Shaping a nanobody to the pyocin activator protein PrtN

How does a binder hold a surface that offers basic side chains, a run of acidic ones and a loop with exposed backbone, all close together? That is the problem at this site on PrtN, a protein from Gammaproteobacteria. Charges need suitable neighbours, backbone groups need hydrogen bond partners, and nonpolar patches need cover that fits.

The target sequence is: MSAESSNAIDSEIPLGRLASIRARYGELLDLEQLADFYRYPSVHAVRKAHQRGTLPVKLHRFPRKTGFYAKAEDVAKSVDDMIDV

The starting binder, a nanobody of 124 residues, is: QVQLVESGGGLVQTGDSLRLSCAASGRTSSILLLGWFRQAPGKERELVAAISRFSDITYYADFAKGRFTISRDNAKNMLYLRMSSLKPEDTAVYYCAALRRMEGDHRESDFDYWGQGTQVTVSS

Predicted starting complex, target first:
């Protein structure tokens, strides 16, 4: 029985947490995508968390982009830091 | 899971400066906000200042603005409070505190971890 029959590259080999985030959102996540990822109820809640200093990722303004973004690599790293042991 | 240890307290005179330190150990990567609180005899513990682990966002109580500066060194897991122009009313036990909850704010009840405190006494 072949372990590769359903081994379509798109489904069987996880690319790791960072690769999964990049595949879904790209290299940068805007506030709506951060709300989606962290399961905040709204972009407003993301802004509030940022203002309180409790957003678990740094926000940046980038040349040629409007608004604030987080790097996918930082979002991936934040999940590792949030594991409650 | 996070341990906090304050140092740098002591007896100083009115007008002096003093720098408090807090060493964090354990699962420090889970911390989102670090803060200093103080408690004078017979009073409730109150926020002095707080700082985000990830940004330059800070909060200061009104009595601290212009006199106190909170800072951090994430590489060394250290939190600092530089206090200048000290007054007798700043006499208190100063506590280091850490918050890990994303829905939290700089209120005392939202902080998950606490140090044992360091005494600051400011004489006339």

Numbering runs sequentially along each chain and follows no antibody scheme. Every structure and every effect on binding here is computed, from a model's judgement of the interface, and none is measured.

At the outset, the binder's CDR1 loop reaches the target's acidic tail around D81 and D84, while CDR2 and CDR3 gather around the target's stretch from H50 to P56. Each round makes one swap in the working design, the best binder so far, and is judged against it.

Does swapping L to R at position 33 make the binder bind the target better? Prediction: no, it binds worse. In CDR1, L33 rests against the target's G53. With arginine, the model cannot place the binder reliably, so the new contacts are unknown. A long, charged side chain probably suits this close approach to a glycine poorly.

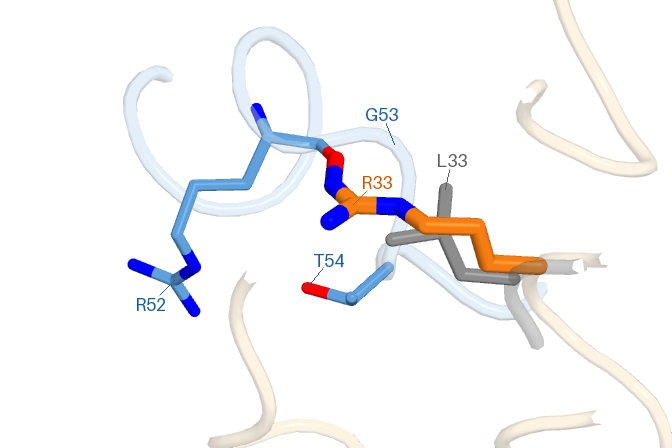
L to R at position 33 near target R52, G53 and T54, with the old side chain gray, the new one orange and target residues blue. Dashes in these pictures mark polar contacts in a single prediction; the text follows the consensus of the predictions, so the two can differ.

Would R to N at position 27 hurt the binder's grip? Prediction: yes, it would weaken binding. This CDR1 arginine forms a salt bridge with the target's D84 and leans on V85. The variant's position on the target is uncertain, but asparagine is shorter and neutral, so losing the charge pair is a reasonable explanation.

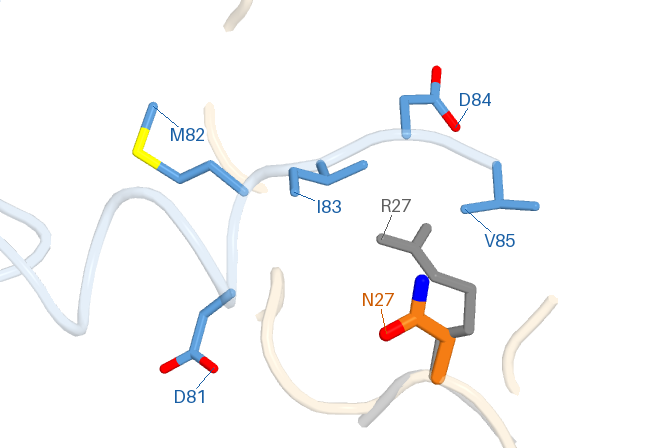
R to N at position 27, overlaid on the earlier pose, with target D81, D84 and V85.

Does S to N at position 52 make this a better binder? Prediction: no, a worse one. The binder's S52, in CDR2, sits against the target's G53 and hydrogen bonds to its backbone. No dependable arrangement emerges for asparagine. It can hydrogen bond too, but perhaps not from so close.

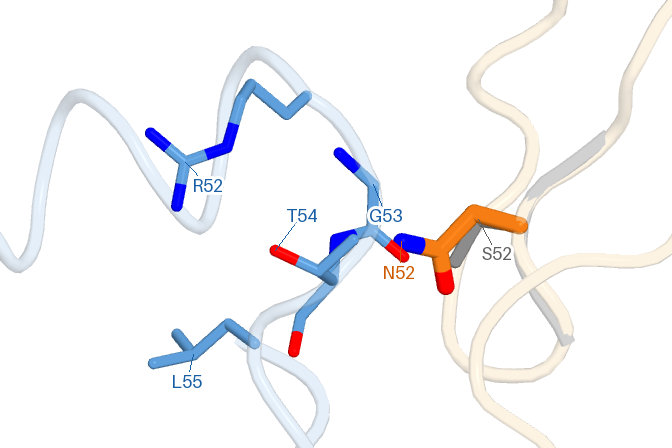
S to N at position 52, overlaid on the earlier pose, with target R52, G53 and T54.

Does Y to N at position 59 weaken or strengthen the association? Prediction: it strengthens it. The CDR2 tyrosine lies against the target's R52 and hydrogen bonds to the backbone of Q51 and R52. Asparagine only grazes those residues, but the binder's H106 now settles against R52. That new CDR3 contact may outweigh what is given up. The working design takes N59.

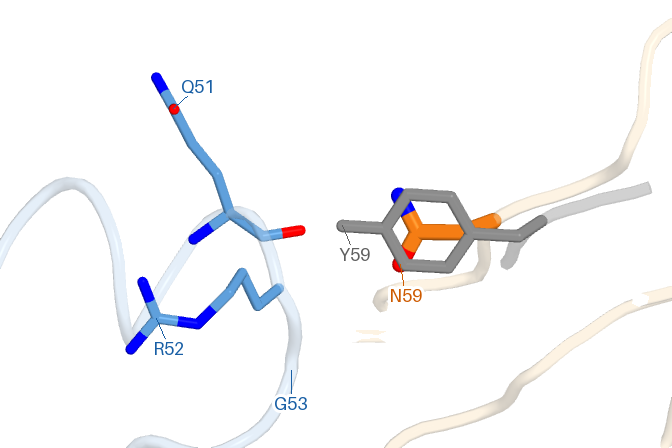
Y to N at position 59, with target Q51, R52 and G53.

Does S to N at position 55 improve binding? Prediction: yes, binding goes up. This CDR2 serine has no steady contact with the target. Asparagine reaches the target's H50 and hydrogen bonds to the backbone of V57 and L59. Its amide can both donate and accept hydrogen bonds, which likely suits this exposed loop. N55 is carried forward.

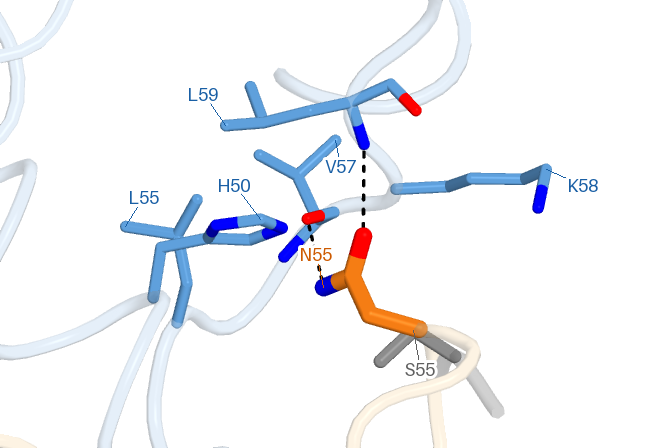
S to N at position 55, with target H50, V57, K58 and L59.

Would D to K at position 105 loosen the binder's hold? Prediction: yes, it would weaken binding greatly. In CDR3, D105 lies against the target's R52. Lysine puts a positive charge beside that arginine, and the binder's M102 loses its backbone hydrogen bond to it. Repulsion between like charges is the likely cause.

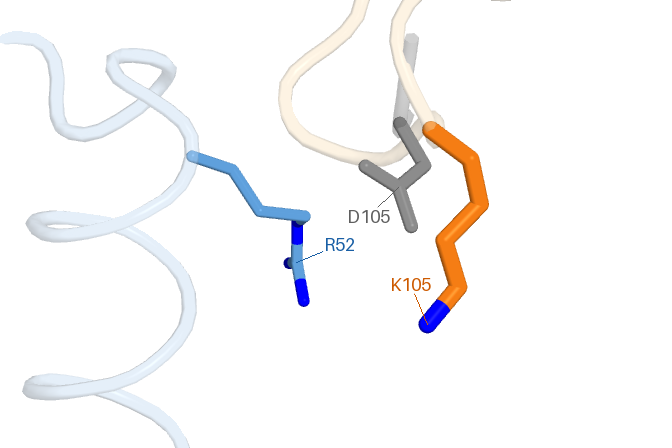
D to K at position 105, with target R52.

Does G to T at position 104 give us a better binder? Prediction: no, a far worse one. The backbone of G104, in CDR3, hydrogen bonds to the target's R52. Threonine instead just brushes the target's Y38 to P41, and the binder's M102 and D105 lose their contacts with R52 as well. Glycine may permit a loop shape that a branched residue cannot adopt.

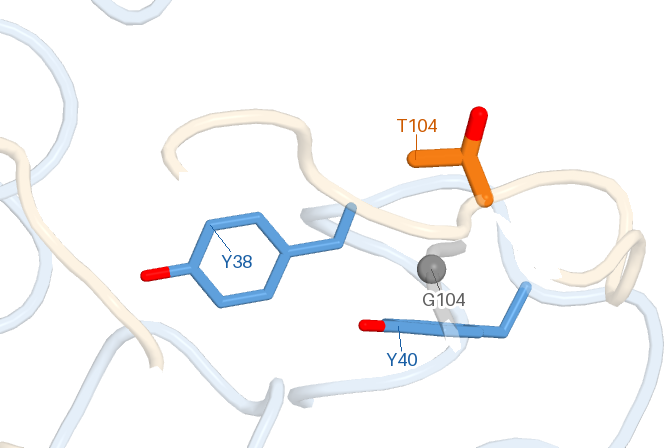
G to T at position 104, with the old binder overlaid on the new pose and target Y38 and Y40.

Does S to D at position 30 weaken or strengthen the association? Prediction: it weakens it sharply. S30, in CDR1, makes only glancing contact with the target's D81. The model finds no convincing placement for the variant. We can infer that a negative charge is unwelcome so near the acidic tail.

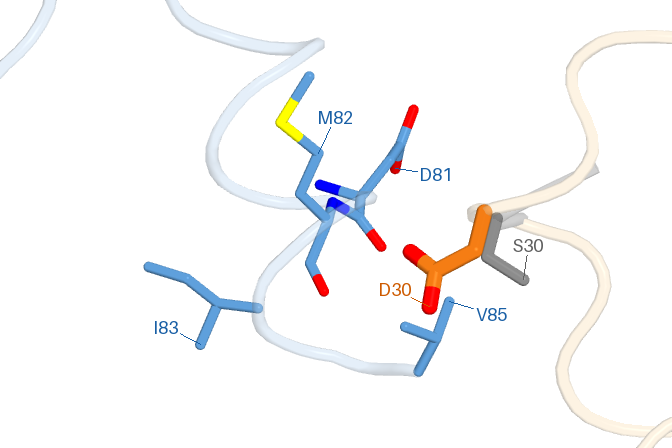
S to D at position 30, overlaid on the earlier pose, with target D81, M82 and V85.

Does D to F at position 56 help the binder bind? Prediction: no, it binds much worse. This CDR2 aspartate hardly meets the target's K58, and with phenylalanine the complex is too uncertain to read. So faint a contact does not explain the drop, though losing an opposite charge near the lysine may contribute.

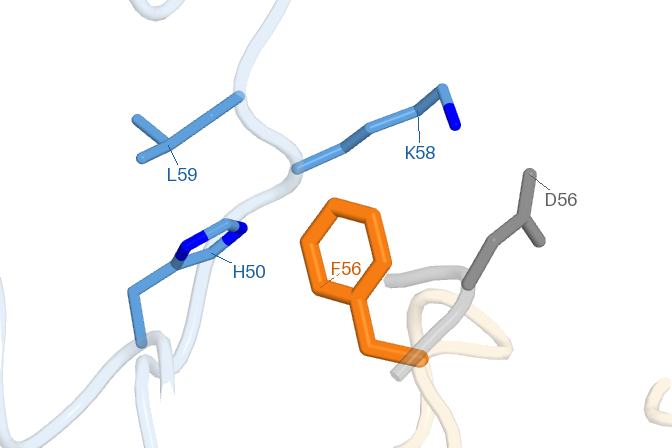
D to F at position 56, overlaid on the earlier pose, with target H50, K58 and L59.

Would S to A at position 30 hurt the grip? Prediction: no, it would improve it. Alanine, like the serine before it, only skims the target's D81, while the binder's M102 gains a contact with the target's Y40. The local contacts do not explain the gain, and a subtle shift in how the binder sits is one possibility. A30 joins the working design.

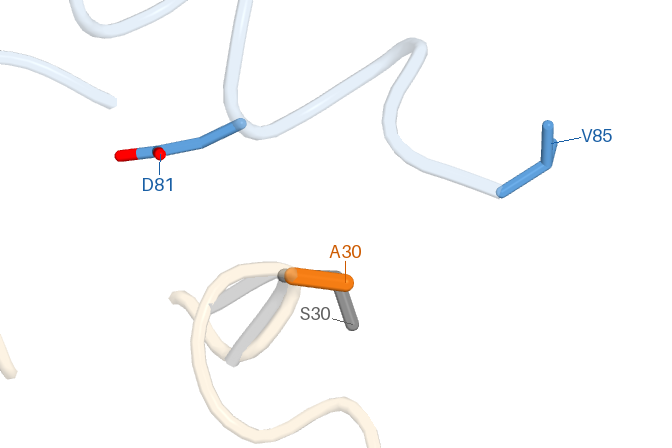
S to A at position 30, with target D81 and V85.

Does S to A at position 52 make a better binder? Prediction: no, a much worse one. Alanine lacks the hydroxyl of the serine that hydrogen bonds to the target's G53, and the variant has no trustworthy placement. Taken with the asparagine result, this suggests that the position needs both small size and a hydrogen bonding group.

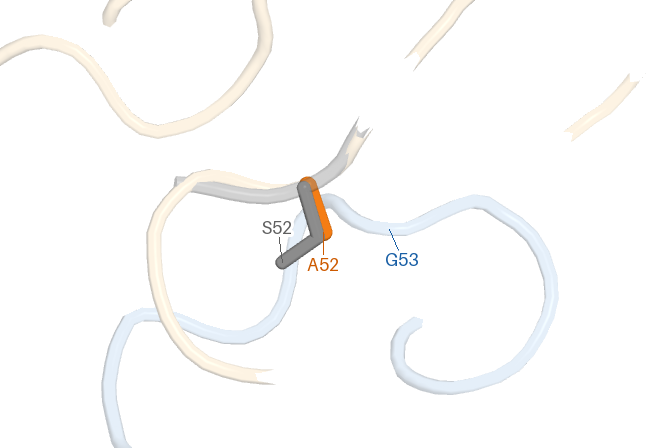
S to A at position 52, overlaid on the earlier pose, with target G53.

Does I to Y at position 57 weaken or strengthen the association? Prediction: it weakens it greatly. The binder's I57, in CDR2, nestles against the target's H50, Q51 and G53. With tyrosine, the model cannot say with confidence where the binder sits. A broad ring may be the wrong shape for this spot.

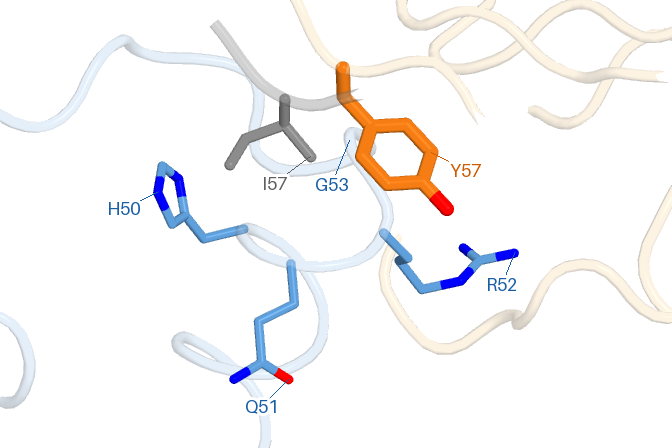
I to Y at position 57, overlaid on the earlier pose, with target H50, Q51 and G53.

Does L to Y at position 32 make binding better? Prediction: no, it is far worse. This CDR1 leucine covers the target's T54 and P56, whereas tyrosine keeps only T54. The binder's N59 gains a hydrogen bond to the backbone of target Q51, but its S29, F54 and N55 lose contact with target D81, V57 and H50, respectively. The larger ring seems to unsettle both CDR1 and CDR2.

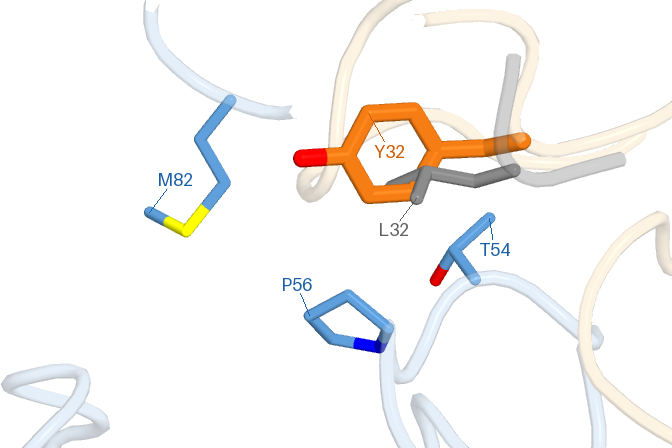
L to Y at position 32, with target T54, P56 and M82.

Would S to R at position 29 harm the binder's hold? Prediction: no, it would improve it. In CDR1, S29 simply rests against the target's D81. Arginine lies along both D81 and D84 and forms salt bridges with them, and the binder's R27 gains contact with target V85. The new charge also comes near the target's K77, but attraction to the aspartates apparently outweighs that repulsion. The working design keeps R29.

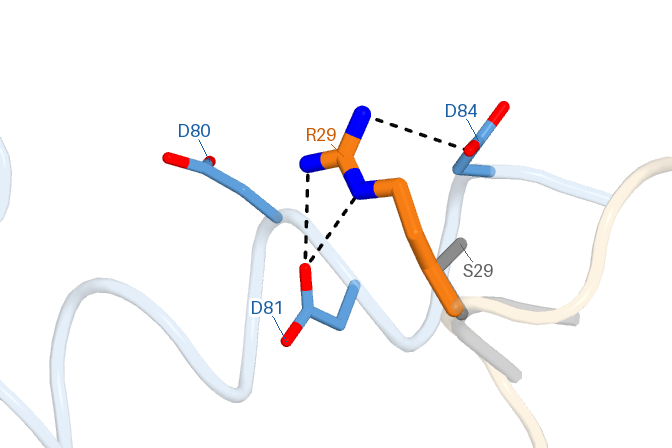
S to R at position 29, with target D80, D81 and D84.

Does L to I at position 33 make this a better binder? Prediction: no, a worse one. Both side chains touch the target's G53 and T54, so the differences lie elsewhere. The binder's R27 gains contact with target D84, and its R53 forms a salt bridge with D81. However, its S52 loses the hydrogen bond to target G53, and its I57 and L99 come away from target H50 and T54. As arginine also fares worse here, leucine's particular shape seems to matter.

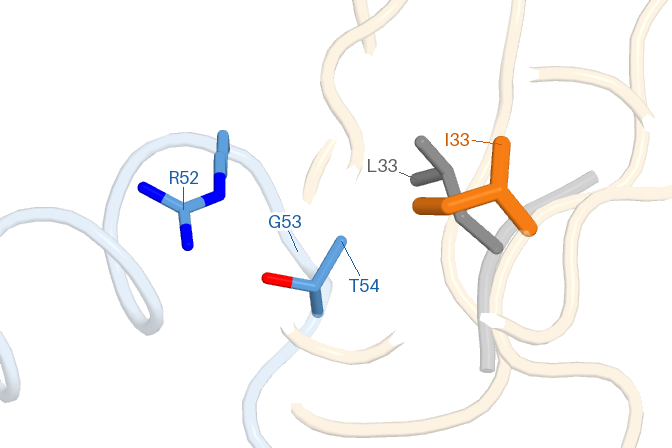
L to I at position 33, with target R52, G53 and T54.

Does A to Y at position 30 weaken or strengthen the association? Prediction: it weakens it. Alanine is at the fringe of the target's D81, D84 and V85. Tyrosine presses against all three and hydrogen bonds to the backbone of D84. These added contacts do not account for the decline, but the swaps at this position together suggest a preference for something small and uncharged.

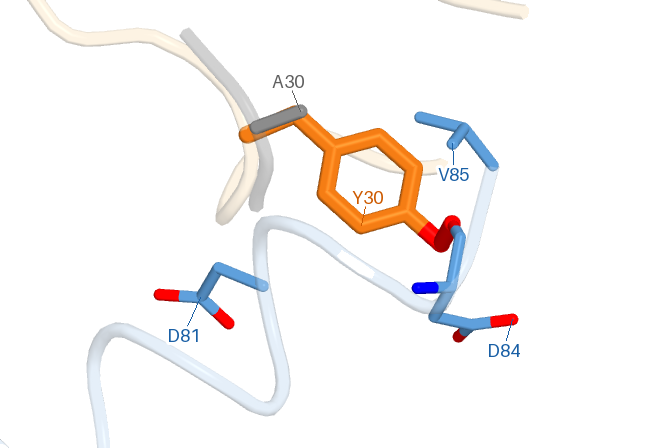
A to Y at position 30, with target D81, D84 and V85.

Does I to L at position 57 improve binding? Prediction: no, it binds far worse. Isoleucine at this point touches the target's H50 and G53. Leucine keeps only H50, and the binder's N55 loses contact with target K58. Since neither tyrosine nor an isomer of the same size can stand in, the fit probably depends on isoleucine's branching close to the backbone.

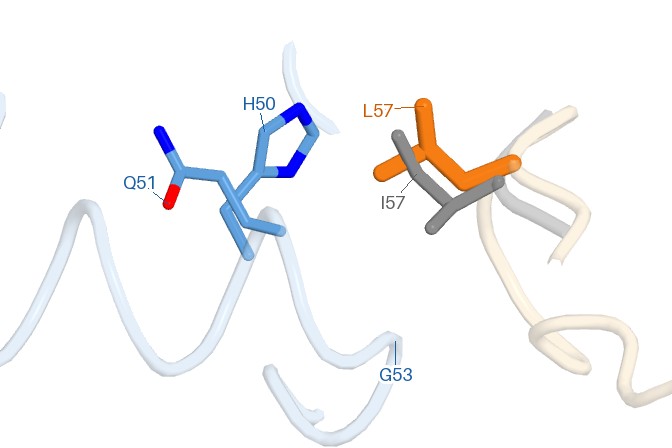
I to L at position 57, with target H50, Q51 and G53.

Would F to W at position 54 hurt the grip? Prediction: yes, it would weaken binding. Either ring at this CDR2 position lies against the target's P56 and V57. With tryptophan, though, the binder's R27 loses its salt bridge to target D84, and R29 no longer rests against that aspartate. The extra bulk may nudge CDR1 away from the acidic tail.

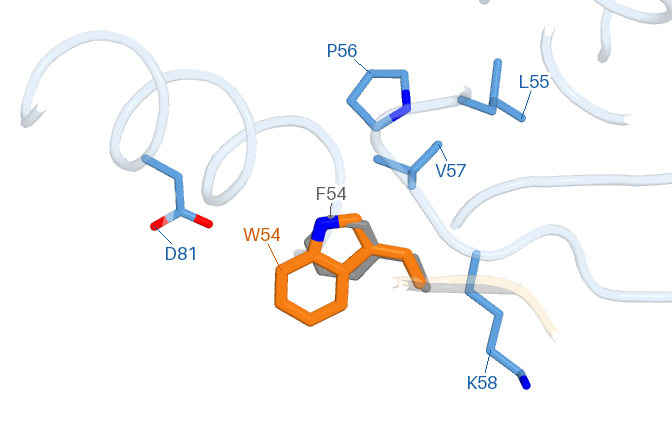
F to W at position 54, with target P56, V57 and D81.

Does R to L at position 101 make a better binder? Prediction: no, a far worse one. This CDR3 arginine has only a marginal contact with the target's T54, yet the leucine variant cannot be placed with any assurance. The contacts leave this result unexplained.

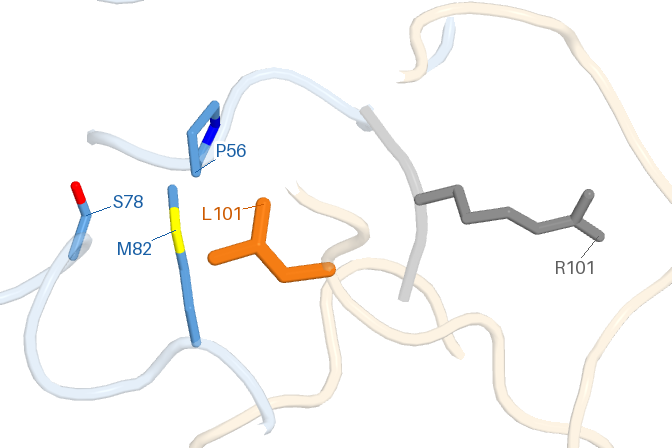
R to L at position 101, with target P56, S78 and M82.

The best design overall carries four swaps: S to R at position 29, S to A at 30, S to N at 55 and Y to N at 59. It is predicted to bind far better than the starting nanobody, and its interface is modelled with confidence.

Its sequence is: QVQLVESGGGLVQTGDSLRLSCAASGRTRAILLLGWFRQAPGKERELVAAISRFNDITNYADFAKGRFTISRDNAKNMLYLRMSSLKPEDTAVYYCAALRRMEGDHRESDFDYWGQGTQVTVSS

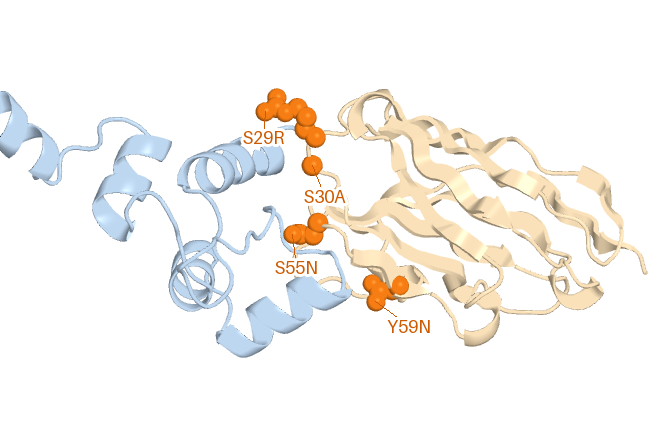
The final complex, with the target pale blue, the binder pale orange and the side chains that differ from the start as orange spheres.

So what does this target want from a binder? At its acidic tail, the predictions favor arginines at binder positions 27 and 29, paired with target D84 and D81, and a small, neutral alanine at 30. Along the target's H50 to L59, they favor closely fitted nonpolar side chains on the binder: L32, L33, F54 and I57. Target backbone there is best met by the binder's S52 and N55, while asparagine is preferred to tyrosine at 59.

Around the target's R52, the modelled interface rests on the binder's M102, G104, D105 and H106, with glycine favored at 104 and aspartate at 105. M102, never itself swapped, also reaches target Y38, Y40, P56 and M82. The predictions favor keeping the binder's D56 and R101 too, however little they touch.

They argue against a positive charge beside target R52, a negative one near target D81, and bulkier rings or even isomers at the closely fitted positions. Above all, they favor swaps that preserve the surrounding contacts, since a side chain can keep its own partners and still cost its neighbours theirs.